# How does a minibinder fit a bS18 acetyltransferase?

The starting design, an 89-residue minibinder, rests its first helix and first strand against the [ribosomal protein bS18]-alanine N-acetyltransferase of Myxococcota.

Target sequence: MQIRAAADSDLATLLALDAACFATPWSPLAWRDELASSDHANALMTVDTEVVAFACAPMLFERCELRRIGVHPTHRGHGLARDLLDHVMERAREFGCERIELEVAASNVAALALYRRAGFVEVGRRPNYYRSPPDDAVLLDRTLREKCR

Starting design: DEEAVDIFRRILRYDLRRRERRGHDAFTEVEEEERFRRRRDGRELDLILRYRIRDGVVTAIYSYPRGDERRELVLILPYDEAKAWSRRR

In silico complex, binder last:
């Protein structure tokens, strides 16, 4: 298992993984925008020469945001999302971020469990934030000033 | 000054991309205030972006410290123009 920074040359791979993981994948323009900045912890994970997971995590000043994280359906259930999340948090800490934050659908029980186990805490909610399907957003964050195990 | 405008662009770009990745568009109304803390040379600078999107127009006010004062920069643009502005170097 190897994790590396995502680059502009990874656009096609990211598009394919996003479509495999999410019902409404981001457009090529959206991914190009997220890859164009140097201030991100965007990452890809490879297992046995196959790219199986990705994350999009822009950074600005003291903040990092986890905008999307996905593991290919054929590789779920093996802790890979947590391994990738830990990588993103370490990159953000090295960049100088003091916290990482995210928004997740209130109905996404698996993601909420992942984030809670990773030390994220709820700091707010946005009612009727998502529209397909309709759902509230749960706002979570975690401090990065502590050294991780 | 030029640094303040650059920071305003960067924060607005960060926020507009976030909402777009969540499926919001120019006609999804919002009114928010967002704070960033920037640490520089042992100082902590409190940076505030207040913005509203209504009827396809972005109204954004960037408030930042300069000396003992707070200053503001204001942007009022149609959504697509605000996006383009935020992406300039």
């Amino acid at each position: 298992m190897q994790i590396r920074a995502a680059a502009d040359s990874d656009l096609a791979t990211l598009l394919a993984l996003d479509a495999a993981c999410f019902a409404t994948p981001w457009s090529p323009l959206a991914w190009r925008d997220e890859l164009a900045s140097s201030d991100h912890a965007n990452a890809l994970m490879t297992v046995d020469t196959e790219v199986v997971a990705f994350a999009c995590a822009p950074m600005l000043f003291e903040r990092c945001e986890l905008r999307r994280i996905g593991v290919h359906p054929t590789h779920r259930g093996h802790g890979l999302a947590r391994d990738l999340l830990d990588h993103v948090m370490e990159r953000a800490r090295e960049f100088g971020c003091e916290r990482i934050e995210l928004e997740v659908a209130a109905s996404n029980v698996a993601a909420l469990a992942l984030y809670r186990r990773a030390g994220f805490v709820e700091v707010g909610r946005r009612p009727n934030y998502y529209r397909s399907p309709p759902d509230d957003a749960v706002l979570l964050d975690r401090t990065l000033r502590e050294k991780c195990r | 000054d030029e640094e303040a405008v650059d920071i305003f662009r960067r924060i607005l770009r960060y926020d507009l991309r976030r909402r777009e990745r969540r499926g919001h568009d120019a006609f999804t109304e919002v009114e928010e205030e967002e704070r960033f803390r920037r640490r520089r040379d042992g100082r902590e600078l409190d940076l505030i972006l207040r913005y509203r999107i209504r009827d396809g127009v972005v109204t954004a006010i960037y408030s930042y410290p300069r000396g003992d004062e707070r200053r503001e920069l204001v942007l009022i643009l149609p959504y697509d123009e605000a996006k383009a502005w935020s992406r300039r170097r």

Helix and strand meet around Leu60 and Phe61, a hydrophobic stretch of target loop. Farther along, the helix presents arginines to the target's acidic Asp33, Glu34, Glu65 and Glu103.

All structures and binding outcomes here are computed, not measured. Each candidate makes one change to the template, the best design so far, and only improvements carry forward.

## The first helix and its surroundings

Binder His24, in a loop, lies against target Tyr129 and hydrogen-bonds to its backbone. How would binding shift with H24M? It would likely weaken. Methionine still touches Tyr129, but its side chain cannot donate that hydrogen bond, which may explain the loss.

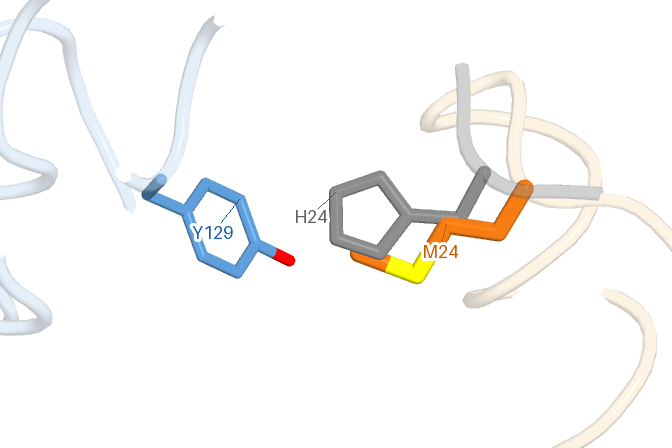
H24M beside target Tyr129, with the old side chain gray, the new one orange and the target blue. Dashes in these pictures mark polar contacts in a single prediction; the description keeps to bonds found in a majority of the models.

Is E32Y, which replaces a binder glutamate salt-bridged to target Arg126, an upgrade or a downgrade? Neither; the prediction is a sideways move. Tyrosine rests against Arg126, so packing may make up for the lost charge pair.

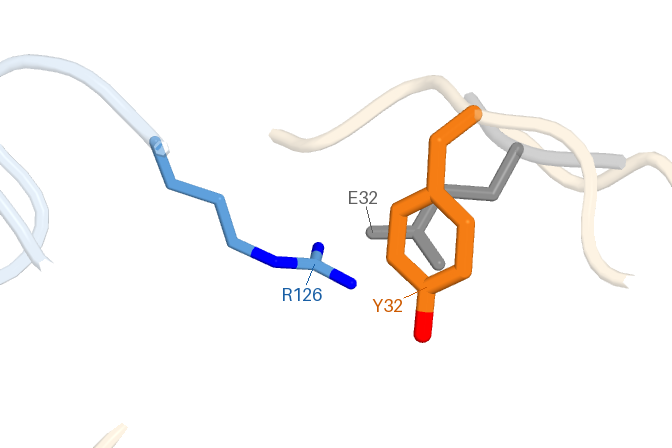
E32Y beside target Arg126.

Binder Arg18 touches target Glu65, near the like charge of target Arg63. Does the binder attach better after R18M? No, it is predicted to attach far less well. Methionine meets target Glu65 and Arg67, while binder Arg10 loses target Phe61 and binder Arg21 loses its backbone hydrogen bond to target Trp26. Accommodating methionine may unsettle the helix.

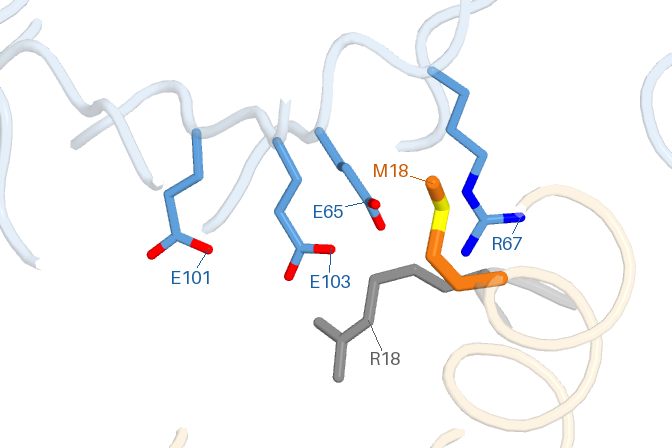
R18M near target Glu65 and Arg67.

What if R18Y puts a ring in place of that arginine against target Glu65? Binding would likely weaken sharply. Tyrosine touches target Glu65 and Arg67 and hydrogen-bonds to the latter's backbone. However, the same Phe61 and Trp26 contacts disappear, as does binder Arg22's salt bridge to Glu65, again suggesting an awkward fit.

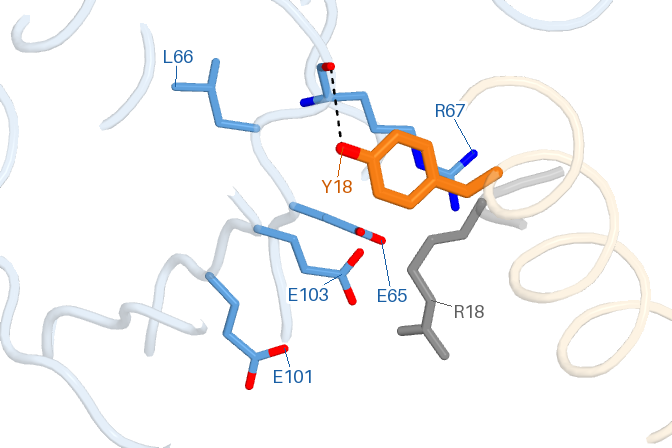
R18Y near target Glu65, Leu66 and Arg67.

Binder Tyr14 sits on target Pro58 and Leu60, with a backbone hydrogen bond to Arg67. Is Y14F a step up or down? A predicted step up, and it becomes the template. Phenylalanine keeps those contacts and adds target Met59 and Glu65. Shedding the hydroxyl probably lets the ring settle into this largely nonpolar patch.

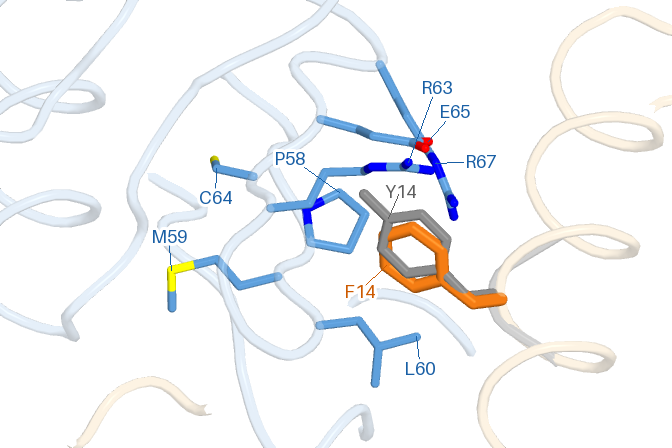
Y14F among target Pro58, Met59, Leu60 and Glu65.

Binder Glu34 forms a salt bridge with target Arg63, close to target Glu65. Does E34Y improve attachment? No, predicted attachment is far poorer. The candidate cannot be placed reliably on the target, so its contacts are unknown; the lost charge pair or the added bulk could be responsible.

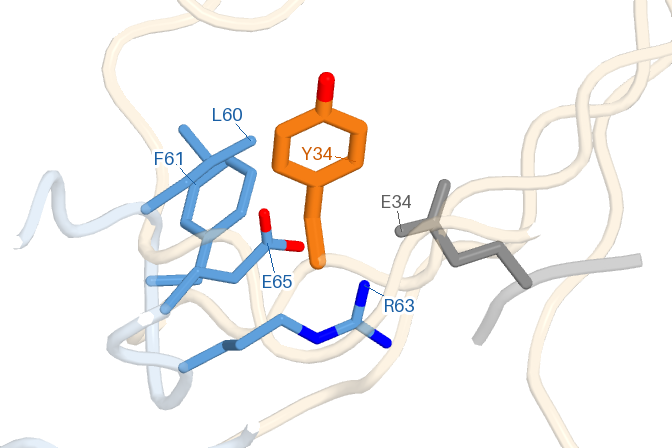
E34Y overlaid on the template's pose, near target Arg63 and Glu65.

Binder Arg22 pairs with target Glu103, touches Tyr129 and hydrogen-bonds to the backbone of Arg67. How would binding respond to R22W? It would probably not shift. Tryptophan lies against target Glu103, Tyr129 and Tyr130, its broad surface perhaps offsetting the lost polar bonds.

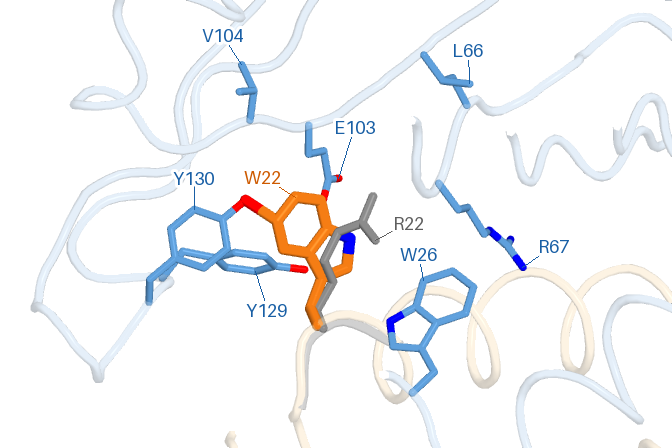
R22W near target Glu103, Tyr129 and Tyr130.

Binder Arg10 only grazes target Leu60 and Phe61. Is R10K an upgrade or a downgrade? Neither, by prediction. Lysine brushes Leu60 and keeps the positive charge, so little seems to be at stake.

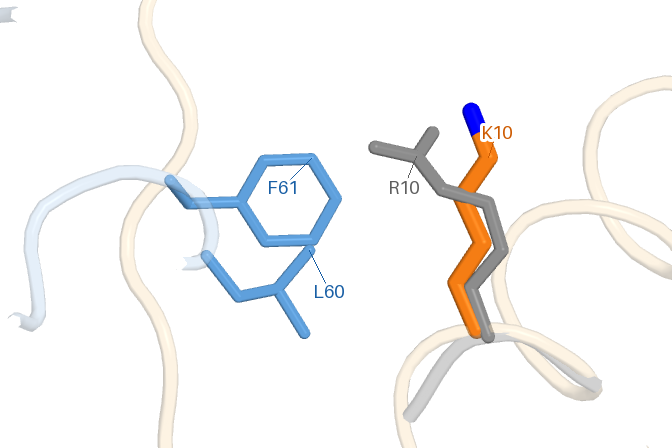
R10K beside target Leu60 and Phe61.

In this template, binder Arg18 forms a salt bridge with target Glu65, near Arg63 and Arg67. Does the binder attach better with R18M here? No, it is expected to attach less well. Methionine touches Glu65 without pairing with its charge, and a long nonpolar chain may be poorly suited to such charged surroundings.

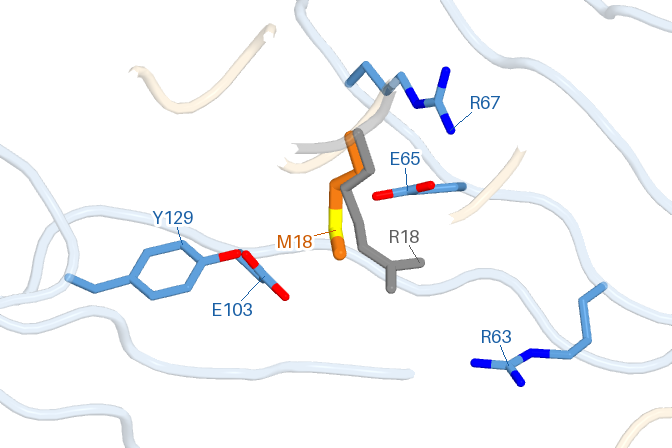
R18M among target Arg63, Glu65 and Arg67.

## Along the first strand

Binder Arg37 makes a backbone hydrogen bond to target Glu62. What would R37Y do to binding? Probably very little. Tyrosine instead leans on target Leu60, Phe61 and Arg63, while binder Arg18 switches its salt bridge from target Glu65 to Glu103. The gains and losses appear to balance.

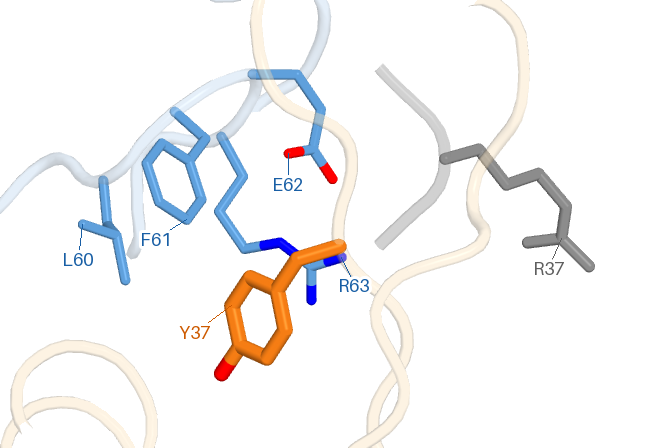
R37Y near target Leu60, Phe61, Glu62 and Arg63, with the template overlaid on the new pose.

Is E32D, which shortens the binder side chain paired with target Arg126, a gain or a loss? Neither is predicted. Aspartate keeps the salt bridge, suggesting that either acid can reach.

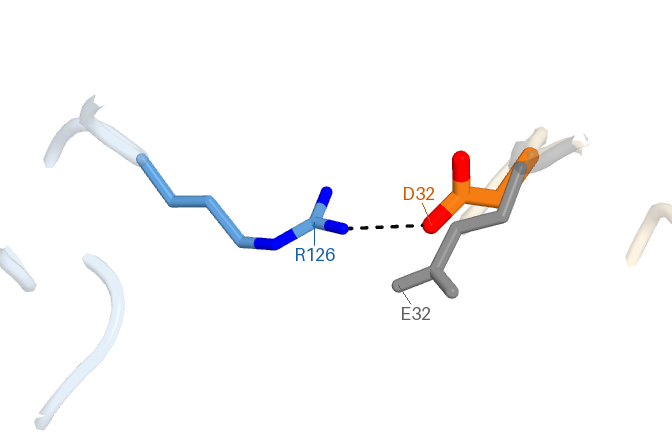
E32D beside target Arg126.

Binder Arg35 skims target Glu62, Arg63 and Arg99. Does R35P give a better hold? No, the modelled hold is about as before. Proline makes a backbone hydrogen bond to Arg63, and the arginine side chain apparently contributes little.

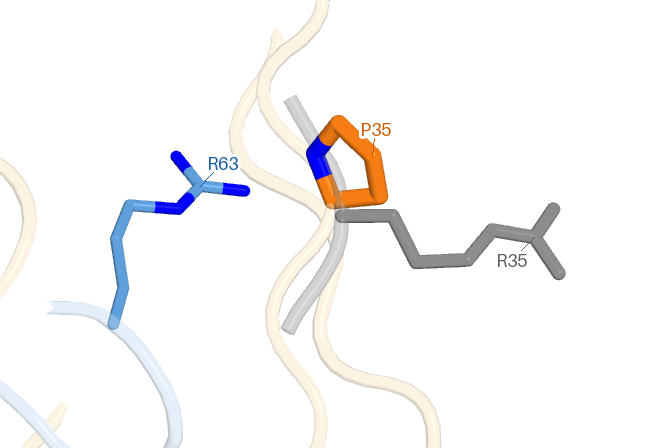
R35P beside target Arg63.

## The helix face across nonpolar and acidic patches

Binder Phe14 contacts target Pro58, Met59, Leu60 and Glu65, with a backbone bond to Arg67. How would binding shift with F14Q? It would likely weaken greatly. Glutamine retains only the backbone bond, and binder Ile11 loses target Phe61. A polar amide seems a poor cover for this hydrophobic surface.

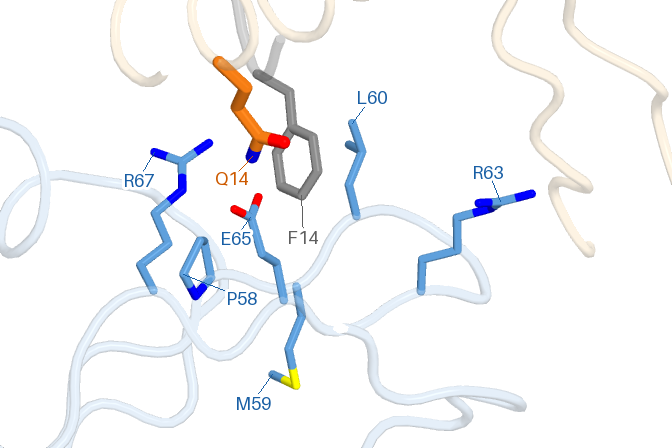
F14Q near target Pro58, Met59, Leu60 and Arg67.

Binder Arg17 rests against target Asp33. Is R17S an upgrade or a downgrade? A predicted upgrade, which joins Y14F in the template. Serine hydrogen-bonds to target Arg67, while binder Arg13 gains a salt bridge with Asp33 and a hydrogen bond to its backbone. The salt bridge to target Glu65 passes from binder Arg18 to Arg22. A smaller residue may leave its neighbors room to pair more favorably.

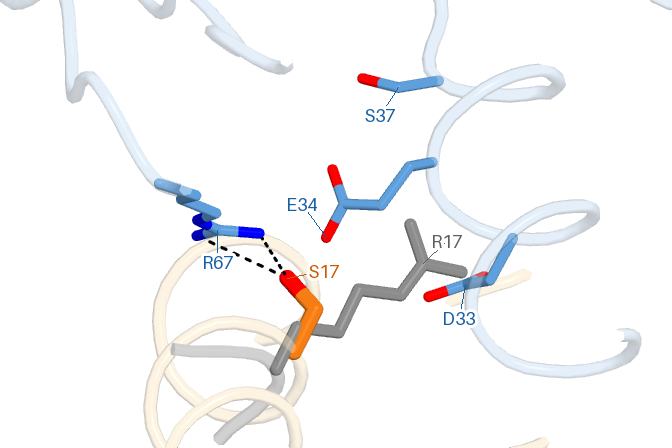
R17S near target Asp33, Glu34, Ser37 and Arg67.

Binder Phe14 now covers target Pro58, Met59 and Leu60. Does the binder attach better after F14M? No, it is predicted to attach about as before. Methionine retains Pro58, Leu60 and the backbone bond to target Arg67, suggesting that nonpolar character matters more than a ring.

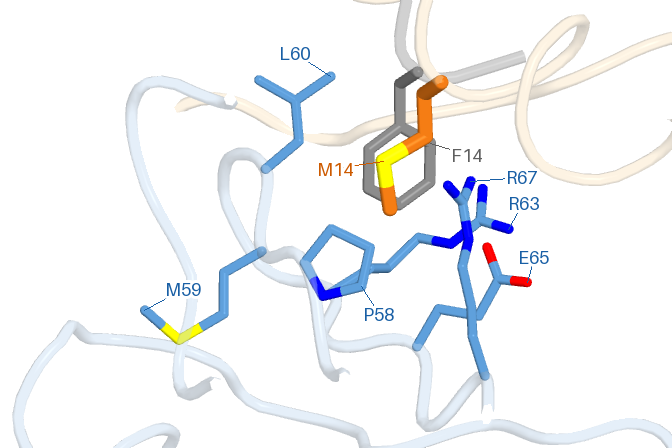
F14M near target Pro58, Met59 and Leu60.

Binder Arg21 touches target Trp26 and Ala30 and forms salt bridges with target Asp33 and Glu34. How would R21V affect binding? It would likely weaken it severely. No dependable placement emerges for this candidate, but short, uncharged valine presumably cannot replace either the reach or the charge of arginine.

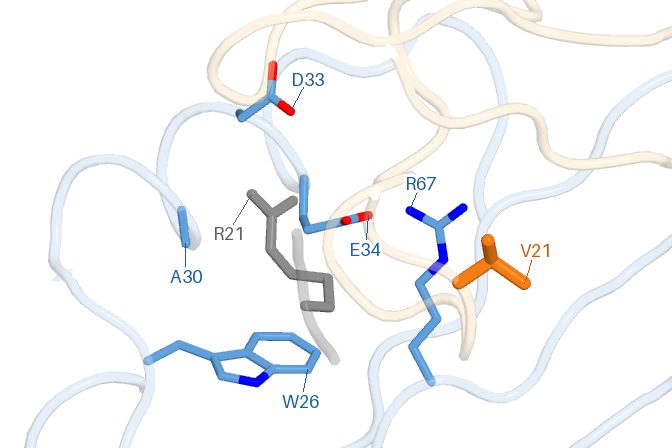
R21V overlaid on the template's pose, near target Trp26, Ala30, Asp33 and Glu34.

Binder Ile11 nestles against target Leu60 and Phe61. Is I11Y a step up or down? A predicted step down. Tyrosine keeps only Leu60, and binder Arg35 and Arg37 lose their backbone hydrogen bonds to target Arg63 and Glu62. The larger ring may nudge the binder's strand away.

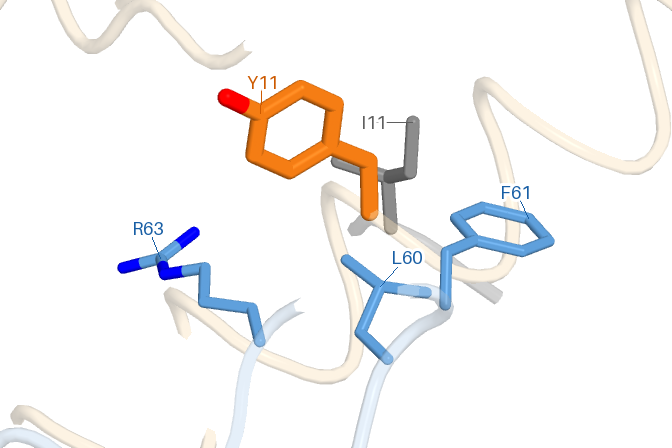
I11Y near target Leu60, Phe61 and Arg63.

Does attachment improve with R21E, which reverses the binder charge facing target Asp33 and Glu34? No, it is expected to decline. Glutamate keeps the contacts with target Trp26 and pairs with target Arg67, but loses both original salt bridges. Repulsion from target Glu34 probably adds to the cost.

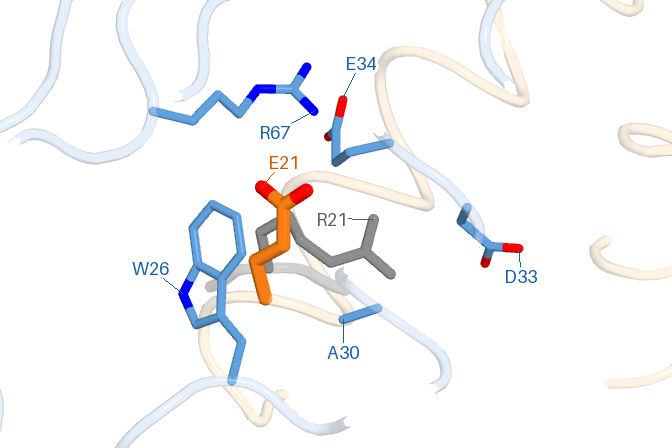
R21E near target Trp26, Asp33, Glu34 and Arg67.

Binder Arg18 now touches target Glu65 without a salt bridge, still close to target Arg63. How would binding shift with R18A? It would probably stay level. Alanine makes only glancing contact with target Glu65 and Arg67. Arginine thus seems dispensable in this template, perhaps because relief from repulsion offsets the lost packing.

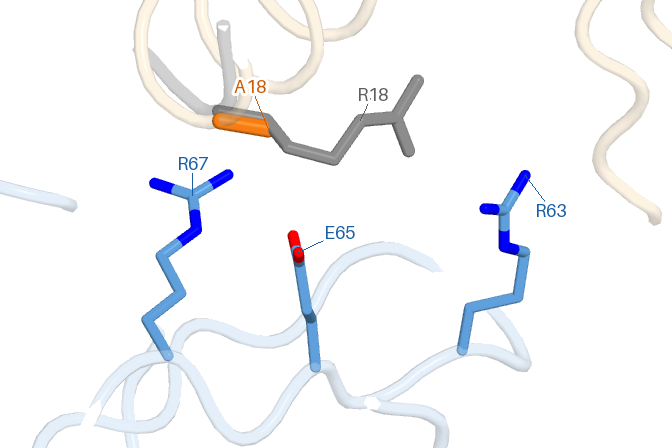
R18A among target Arg63, Glu65 and Arg67.

## The whole interface

The best design carries Y14F and R17S. It is predicted to bind far better than the start, and its interface is modelled with confidence.

Its sequence: DEEAVDIFRRILRFDLSRRERRGHDAFTEVEEEERFRRRRDGRELDLILRYRIRDGVVTAIYSYPRGDERRELVLILPYDEAKAWSRRR

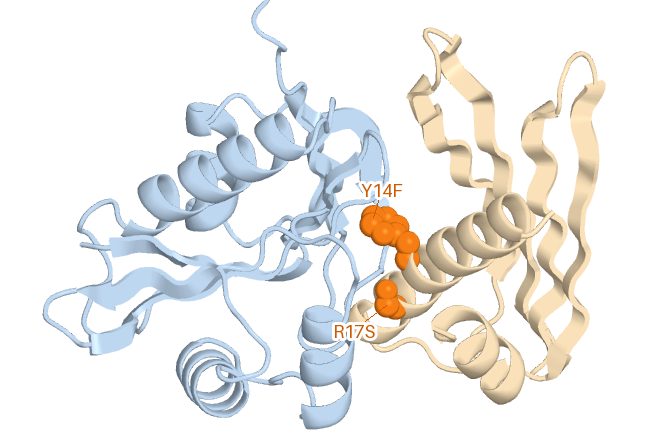
The final complex, with the target pale blue, the binder pale orange and the Y14F and R17S side chains as orange spheres.

What does this target want from a binder? The predictions favor a nonpolar side chain, phenylalanine or methionine, at binder position 14 over target Pro58 and Leu60, with compact Ile11 against target Leu60 and Phe61. They favor small, polar Ser17 near target Arg67 and long, positive Arg21 at target Asp33 and Glu34. They also support keeping binder Glu34 paired with target Arg63 and binder His24 beside target Tyr129, though each is compared with only one alternative.

Binder positions 10, 22, 32, 35 and 37 tolerate the changes tried. The predictions argue against glutamine at 14, tyrosine at 11 or 34, methionine at 24, and valine or glutamate at 21. At 18, methionine and tyrosine fare poorly while alanine is tolerated, although the differing templates leave open whether size is the reason.